# Mutating a minibinder against a winged helix-turn-helix regulator

The target is a winged helix-turn-helix transcriptional regulator from Ignavibacteria, or possibly one domain of it.

Target sequence: MMENIRFFKALCDPNRLRILKMLQTRVLCVCELTEALGLAASTVSNHCKVLKEAGFLIEKKDGKWVNYGLNPAPADERIPRFLNELDFWLADKGDSIKWQETACRVDRNVICCR

Starting binder, 85 residues: GESKREDRKEAFDRILDTAEEIVPKNPPSEAVAALIEILREMGDELDPEIKRLLLHLAWEEFRRYGGNEFAFEAFEKMMEKFMNQ

This is the structural model for those sequences.
Amino acid sequence: MMENIRFFKALCDPNRLRILKMLQTRVLCVCELTEALGLAASTVSNHCKVLKEAGFLIEKKDGKWVNYGLNPAPADERIPRFLNELDFWLADKGDSIKWQETACRVDRNVICCR
Amino acid sequence: GESKREDRKEAFDRILDTAEEIVPKNPPSEAVAALIEILREMGDELDPEIKRLLLHLAWEEFRRYGGNEFAFEAFEKMMEKFMNQ
Repeated sequence: MMENIRFFKALCDPNRLRILKMLQTRVLCVCELTEALGLAASTVSNHCKVLKEAGFLIEKKDGKWVNYGLNPAPADERIPRFLNELDFWLADKGDSIKWQETACRVDRNVICCR
Repeated sequence: GESKREDRKEAFDRILDTAEEIVPKNPPSEAVAALIEILREMGDELDPEIKRLLLHLAWEEFRRYGGNEFAFEAFEKMMEKFMNQ
């Protein structure tokens, strides 16, 4: 029950789906995700923790940066199955391209030097 | 307006009532029970596409774990009605 609730609740937020889409493109830090989404850093950090606890993400520290990437070997078989369908569950096909392009453009060295 | 909201609420409650009747009889239904709990608590606040995703996931769990024919028919009818809102 608790494992199932964790998995399903992780998918109940459109911004968490957007995070998953961006991370399909490359590893990103909280700073880059925050800029991409226009949300508070604490909100984005919590989204990443929810996704990590559900098994979607792995966390990797790189000096002062906290990076997130997709889990390459998730224990829950529903995770790769859902990720294969992710584009269908974004608002439309344009959103998939939008978030892919956004993930390529964000640069923590530009954002954090402001 | 008000009539659409009441009809949607009644349909949603029937879906949840039907699912609660099948949950204690089927061990794989623990995943479905979790989905139903989330839909009951948050359903009106979720974006329509997120609601459709959760219903899709519920259907996949029934299919994956071999729900009985009655449960499949009940879920298919509920999904069709919910998707037409």

The site is mostly helical and joins two parts of the target chain: an N-terminal stretch from M1 to L17, including a loop at C12 and D13, and a later stretch from E77 to W89. The binder faces it with helices 2 and 3 and the loop between them.

All structures and binding effects here are model predictions, and experiments might show otherwise. Each variant adds one mutation to the baseline, the best design so far, which at first is the starting binder.

## D47W

Binder D47, in the loop before helix 3, only grazes target P14. Against the baseline, the D47W variant is predicted to lose heavily on affinity, and it is dropped. No reliable complex emerges. The large indole may crowd the loop against the target, or the aspartate may help shape the start of the helix.

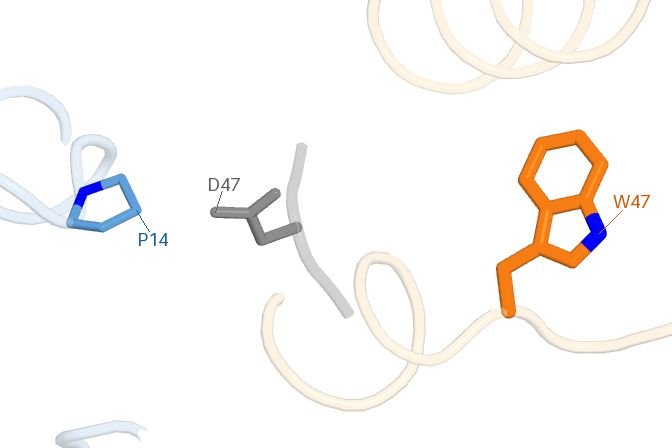
D47W laid onto the baseline pose near target P14, with the old side chain gray, the new one orange and target residues blue. Throughout, dashed lines are the polar contacts of just the one model drawn; the text counts only contacts that most of the models share.

## R52L

Binder R52, on helix 3, lightly brushes target W89. The R52L variant is expected to bind far less tightly than the baseline and is set aside. Its placement on the target becomes uncertain. So faint a contact does not explain the loss, though arginine could matter to the binder's own fold.

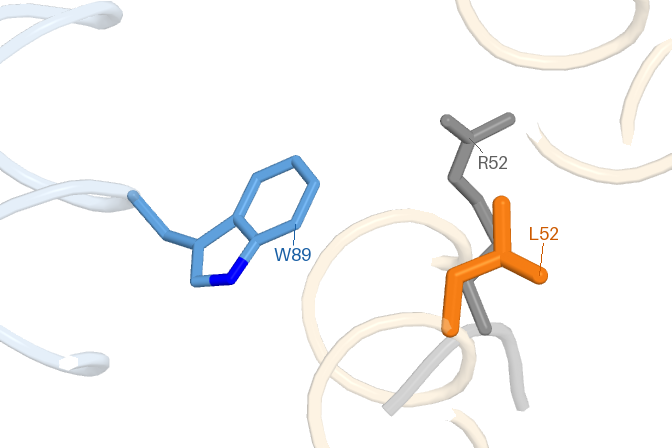
R52L beside target W89.

## E30M

Binder E30, on helix 2, makes glancing contact with target M1 and N4. Predicted effect of E30M on affinity: essentially none, so the baseline stays. The methionine settles against M1, but a chain terminus is often mobile, and nonpolar contact there probably earns little.

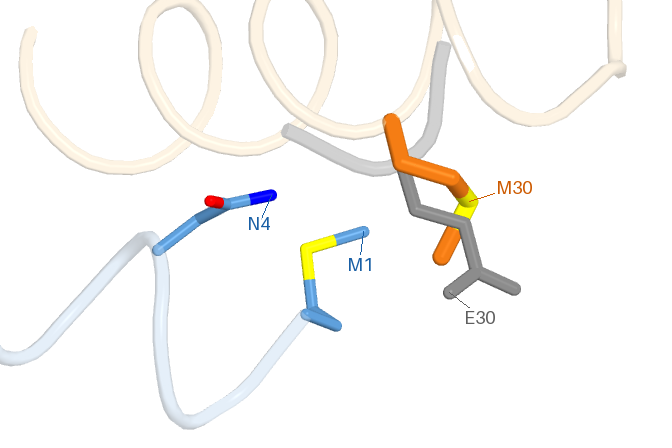
E30M with target M1 and N4.

## E49D

Binder E49, on helix 3, just reaches target W89. Against the baseline, E49D ties on predicted affinity and is not kept. The aspartate skims W89 and A91. With the charge preserved and the contacts still marginal, the shorter side chain seems to make little difference.

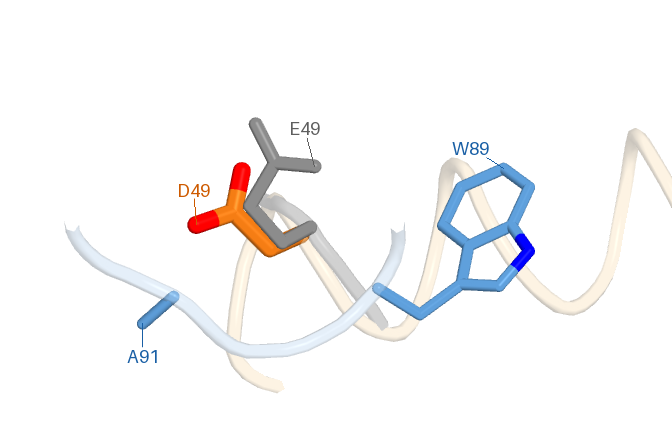
E49D near target W89 and A91.

## L57F

Binder L57, on helix 3, rests against target F8. The L57F variant is modelled to bind about as tightly as the baseline, which stands.

The phenylalanine leaves F8 for target F7, R78, R81 and F82. Elsewhere, binder M42 picks up C12, L54 shifts from C12 to L11, R64 meets R81, and A31 loses F8. The interface appears to accommodate the ring by rearranging, with gains and losses roughly cancelling.

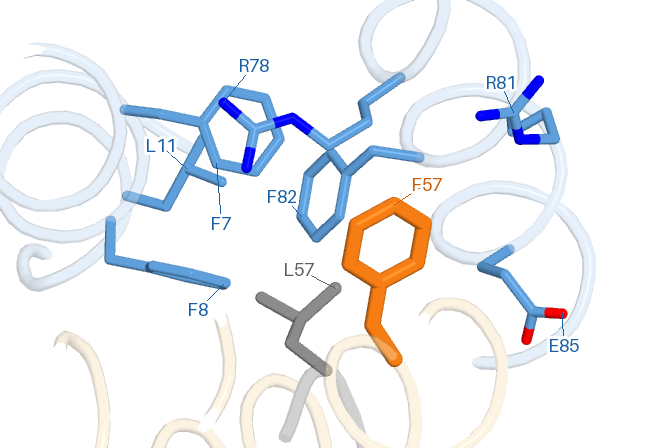
L57F among target F7, F8, L11, R78, R81, F82 and E85.

## A31M

Binder A31, on helix 2, also sits against target F8. Expected effect of A31M on affinity: neutral, and the alanine stays. The methionine keeps F8 and adds N4, while binder E61 and R64 settle against target R78 and R81. There seems to be room for a flexible side chain here, but little reward for filling it.

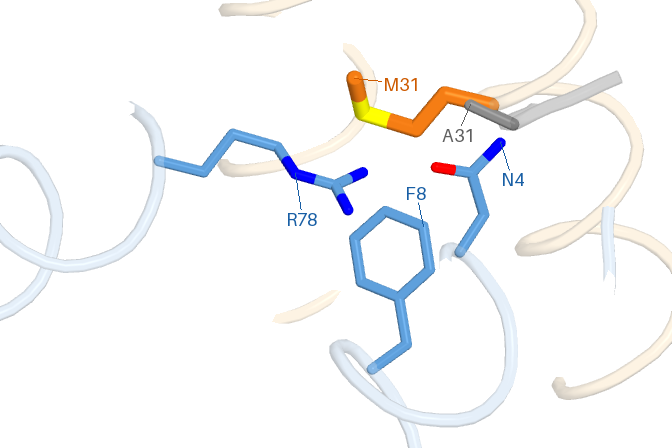
A31M with target N4, F8 and R78.

## H56I

Binder H56, on helix 3, hydrogen-bonds to target E85 and lies against W89. Against the baseline, H56I loses on predicted affinity and is discarded. The isoleucine contacts F88 and W89 but cannot make the hydrogen bond. Its branched shape may also suit the tryptophan less well than a flat ring does.

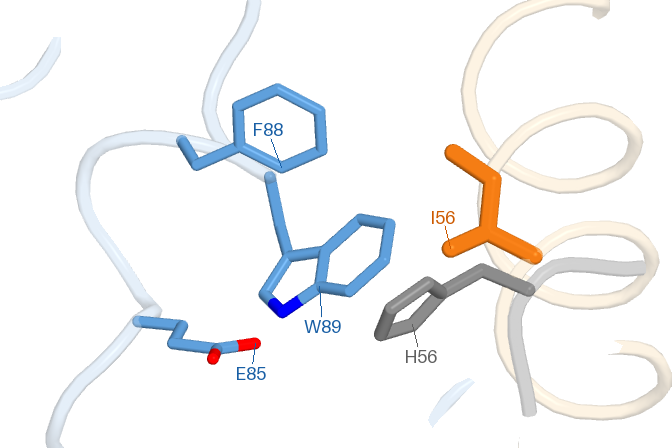
H56I with target E85, F88 and W89.

## L46H

Binder L46, in the loop between helices 2 and 3, covers target C12. The L46H variant is predicted to bind much more weakly than the baseline and goes no further. It has no dependable docked arrangement. Leucine is a good nonpolar partner for cysteine, whereas histidine probably brings polar atoms into a spot that cannot satisfy them.

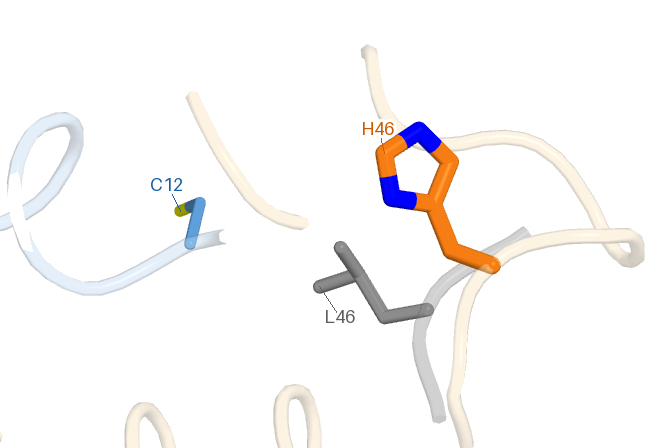
L46H next to target C12.

## A34W

Binder A34, on helix 2, nestles among target N4, I5 and F8. Computed effect of A34W on affinity: strongly detrimental, so it is rejected. The complex no longer takes a well-defined form. Alanine lets the two helices approach closely, and tryptophan most likely wedges them apart.

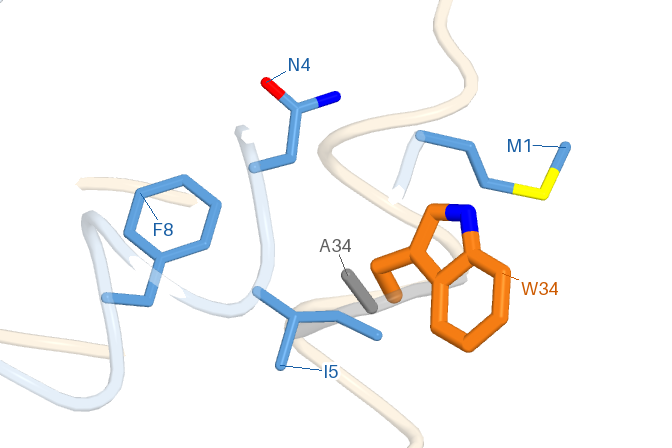
A34W with target M1, N4, I5 and F8.

## L35G

Binder L35, on helix 2, leans on target F8. Against the baseline, L35G falls far behind on predicted affinity and is not adopted. No trustworthy binding geometry is found. Glycine removes the side chain entirely and makes the backbone more flexible, which could unsettle the helix facing F8.

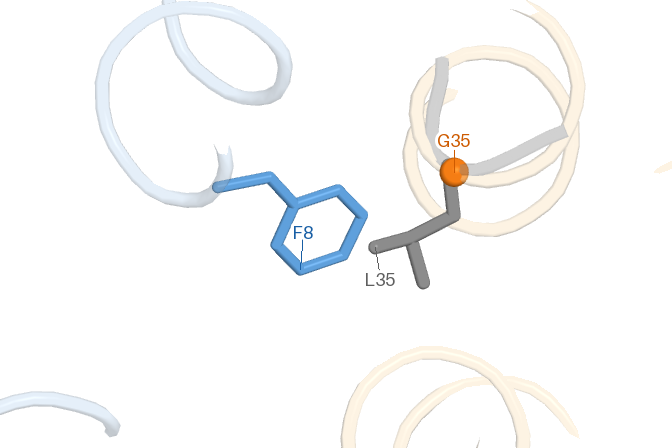
L35G beside target F8.

## E61F

Binder E61, on helix 3, forms a salt bridge with target R78. The E61F variant is expected to bind far more weakly than the baseline and is dropped. Its position on the target is unresolved. The mutation removes the arginine's charge partner and adds a bulky ring, and either could be responsible.

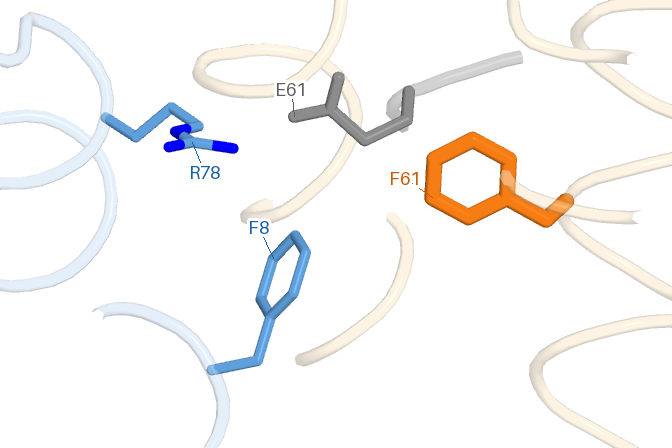
E61F laid onto the baseline pose, with target F8 and R78.

## L53Q

Binder L53, on helix 3, fits against target F82 and W89. Predicted effect of L53Q on affinity: severely detrimental, and the leucine stays. The variant yields no convincing complex. Glutamine is similar in size, so the likely problem is polarity: burying an amide among aromatic rings costs it hydrogen bonds to water.

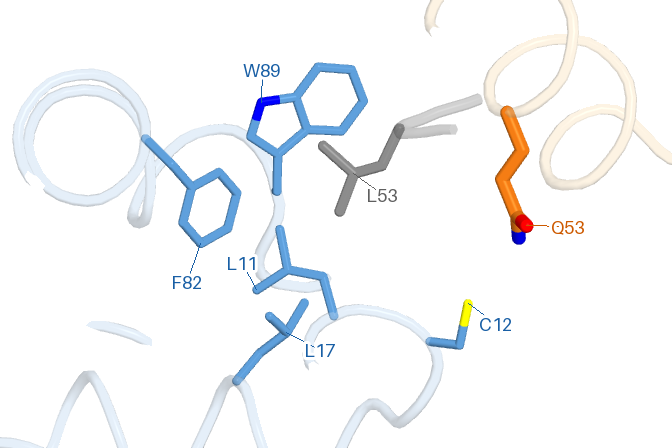
L53Q laid onto the baseline pose, among target L11, C12, L17, F82 and W89.

## E61L

This mutation replaces binder E61, the salt-bridge partner of target R78, with leucine. Against the baseline, E61L loses by a wide margin on predicted affinity and is set aside. Again the docking is uncertain. Since an aliphatic side chain fares as poorly as an aromatic one, the missing negative charge is the simplest shared explanation.

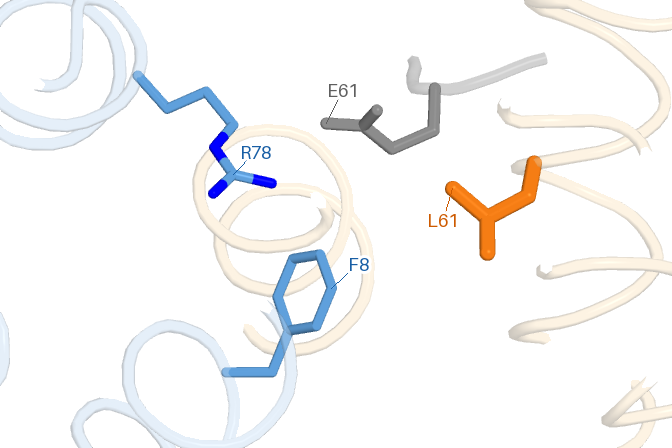
E61L laid onto the baseline pose, with target F8 and R78.

## L35A

Binder L35, in contact with target F8, now becomes alanine. The L35A variant is predicted to bind more tightly than the baseline, and it becomes the new baseline.

The alanine only grazes F8, but binder L57 gains contact with target L11, and E61 lies closer along R78. Trimming the leucine may let helix 3 seat more snugly. Unlike glycine, alanine keeps a methyl group and strongly favors a helix, which could explain their opposite outcomes.

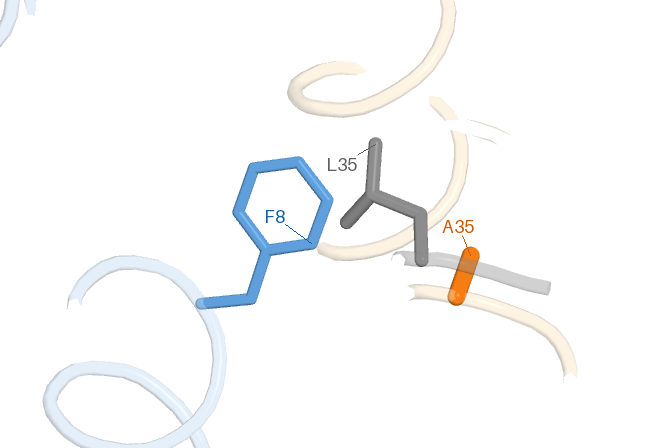
L35A beside target F8.

## L57A

With L35A in place, binder L57 contacts target F8 and L11. Expected effect of L57A on affinity: strongly detrimental, so the baseline holds. No credible bound arrangement remains. Leucine and phenylalanine were comparable here in the starting design, which suggests that the position needs hydrophobic bulk and that alanine leaves a cavity.

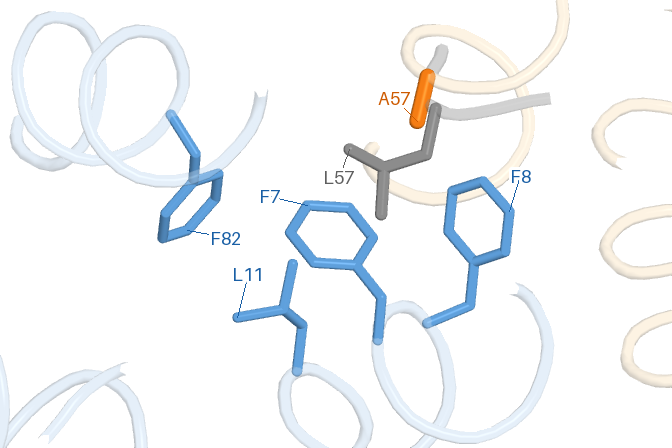
L57A among target F7, F8, L11 and F82.

## H56F

Binder H56 still hydrogen-bonds to target E85 and rests on W89. Against the baseline, H56F wins on predicted affinity and is carried forward alongside L35A.

The phenylalanine keeps the W89 contact. The hydrogen bond is gone, as is a salt bridge between binder R64 and target E77. Isoleucine also gave up the hydrogen bond yet fared worse, so a flat, nonpolar ring against tryptophan is the likely advantage. That comparison is imperfect, because H56I was tested without L35A.

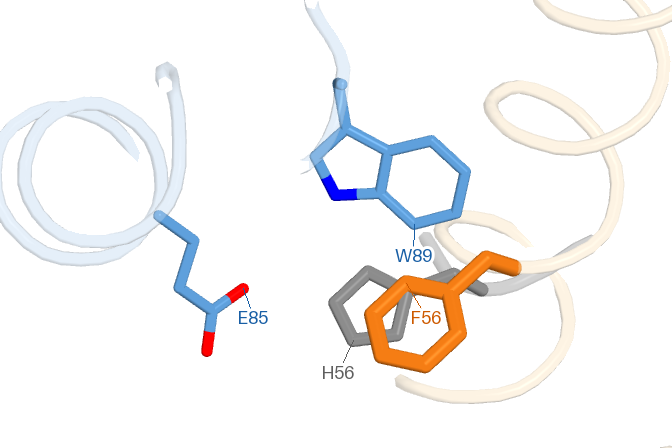
H56F with target E85 and W89.

## D47T

Binder D47, in the loop, remains at the fringe of target P14. The D47T variant is modelled to bind about as tightly as the baseline and is not taken up. The threonine has no persistent target contact, while the salt bridge from binder R64 to target E77 returns. The negative charge at 47 seems dispensable, which points to bulk or local backbone shape as the trouble with tryptophan.

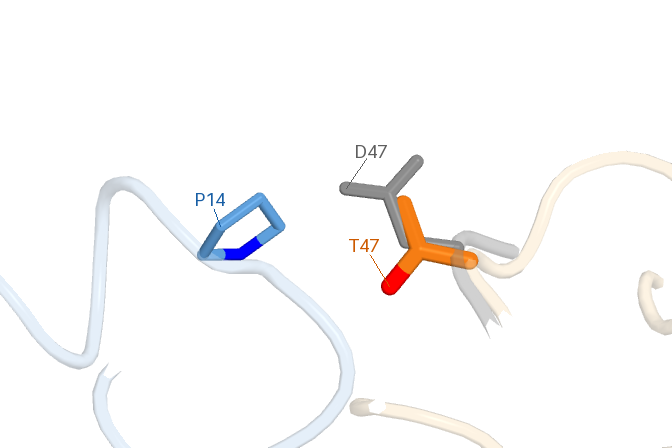
D47T near target P14.

## I38V

Binder I38, on helix 2, spans target I5, F8 and K9. Computed effect of I38V on affinity: detrimental, and the isoleucine stays.

The valine retains only K9. Binder A33 gains target M1, L57 moves from L11 to F7, and E61 loses contact with F8. Valine is just one carbon shorter, but that extra reach appears to hold I5 and F8 and keep the neighboring contacts in place.

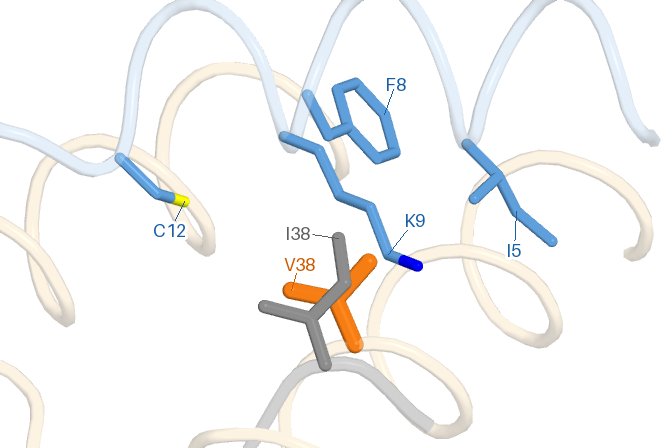
I38V with target I5, F8, K9 and C12.

## G66A

Binder G66, on helix 3, has no lasting contact with the target. Against the baseline, G66A is level on predicted affinity and is not kept. The alanine also stays clear of the target. The salt bridge between binder R64 and target E77 reappears, again without a clear benefit, so it is probably peripheral.

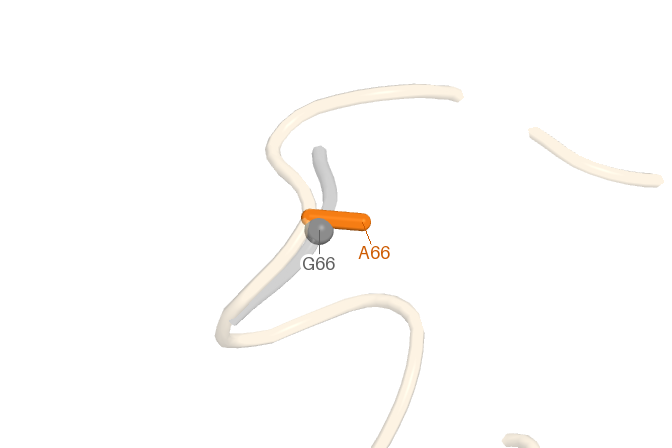
G66A, with no target residue close enough to be drawn.

## The final design

The best design overall carries L35A and H56F. It is predicted to bind far better than the starting binder, and its interface is modelled with confidence.

Final sequence: GESKREDRKEAFDRILDTAEEIVPKNPPSEAVAAAIEILREMGDELDPEIKRLLLFLAWEEFRRYGGNEFAFEAFEKMMEKFMNQ

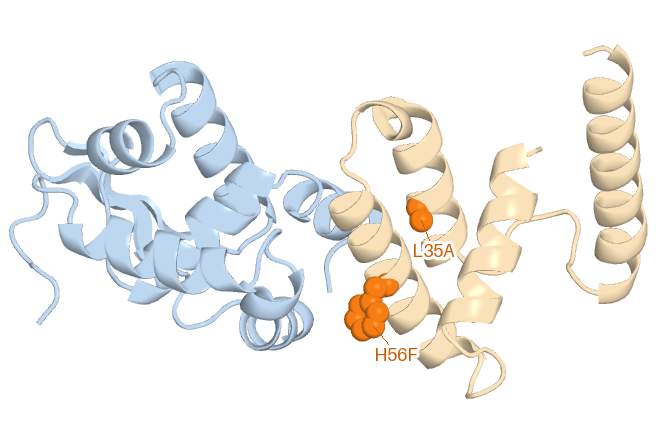
The whole final complex, with the target pale blue, the binder pale orange and the side chains changed from the start as orange spheres.

## What this target wants from a binder

The predictions favor a closely fitted hydrophobic surface around target F8, which meets binder A31, A34, I38, L54, L57, A58 and E61 in the final design. Size matters position by position. Alanine is preferred at 34 and 35, position 38 benefits from the reach of isoleucine, and 57 needs a large nonpolar side chain such as leucine.

Nonpolar side chains are also favored on the neighboring patches. Binder L46, I50 and L54 cover target C12, and L53 lies against L17, F82 and W89. At 56, phenylalanine against W89 is preferred even at the cost of a hydrogen bond.

Among the charges, the predictions support keeping binder E61 opposite target R78, and keeping R52, although its role is unclear. Binder E41 pairs with target K9, while E60 and R64 sit near like charges on E85 and R81; none of these three was mutated.

The modelled outcomes argue against tryptophan at 34 or 47, glycine at 35, polar replacements at 46 or 53, isoleucine at 56, shorter side chains at 38 or 57, and hydrophobic replacements at 61. The changes tried at 30, 31, 49 and 66 offer no predicted gain, even where they add contacts.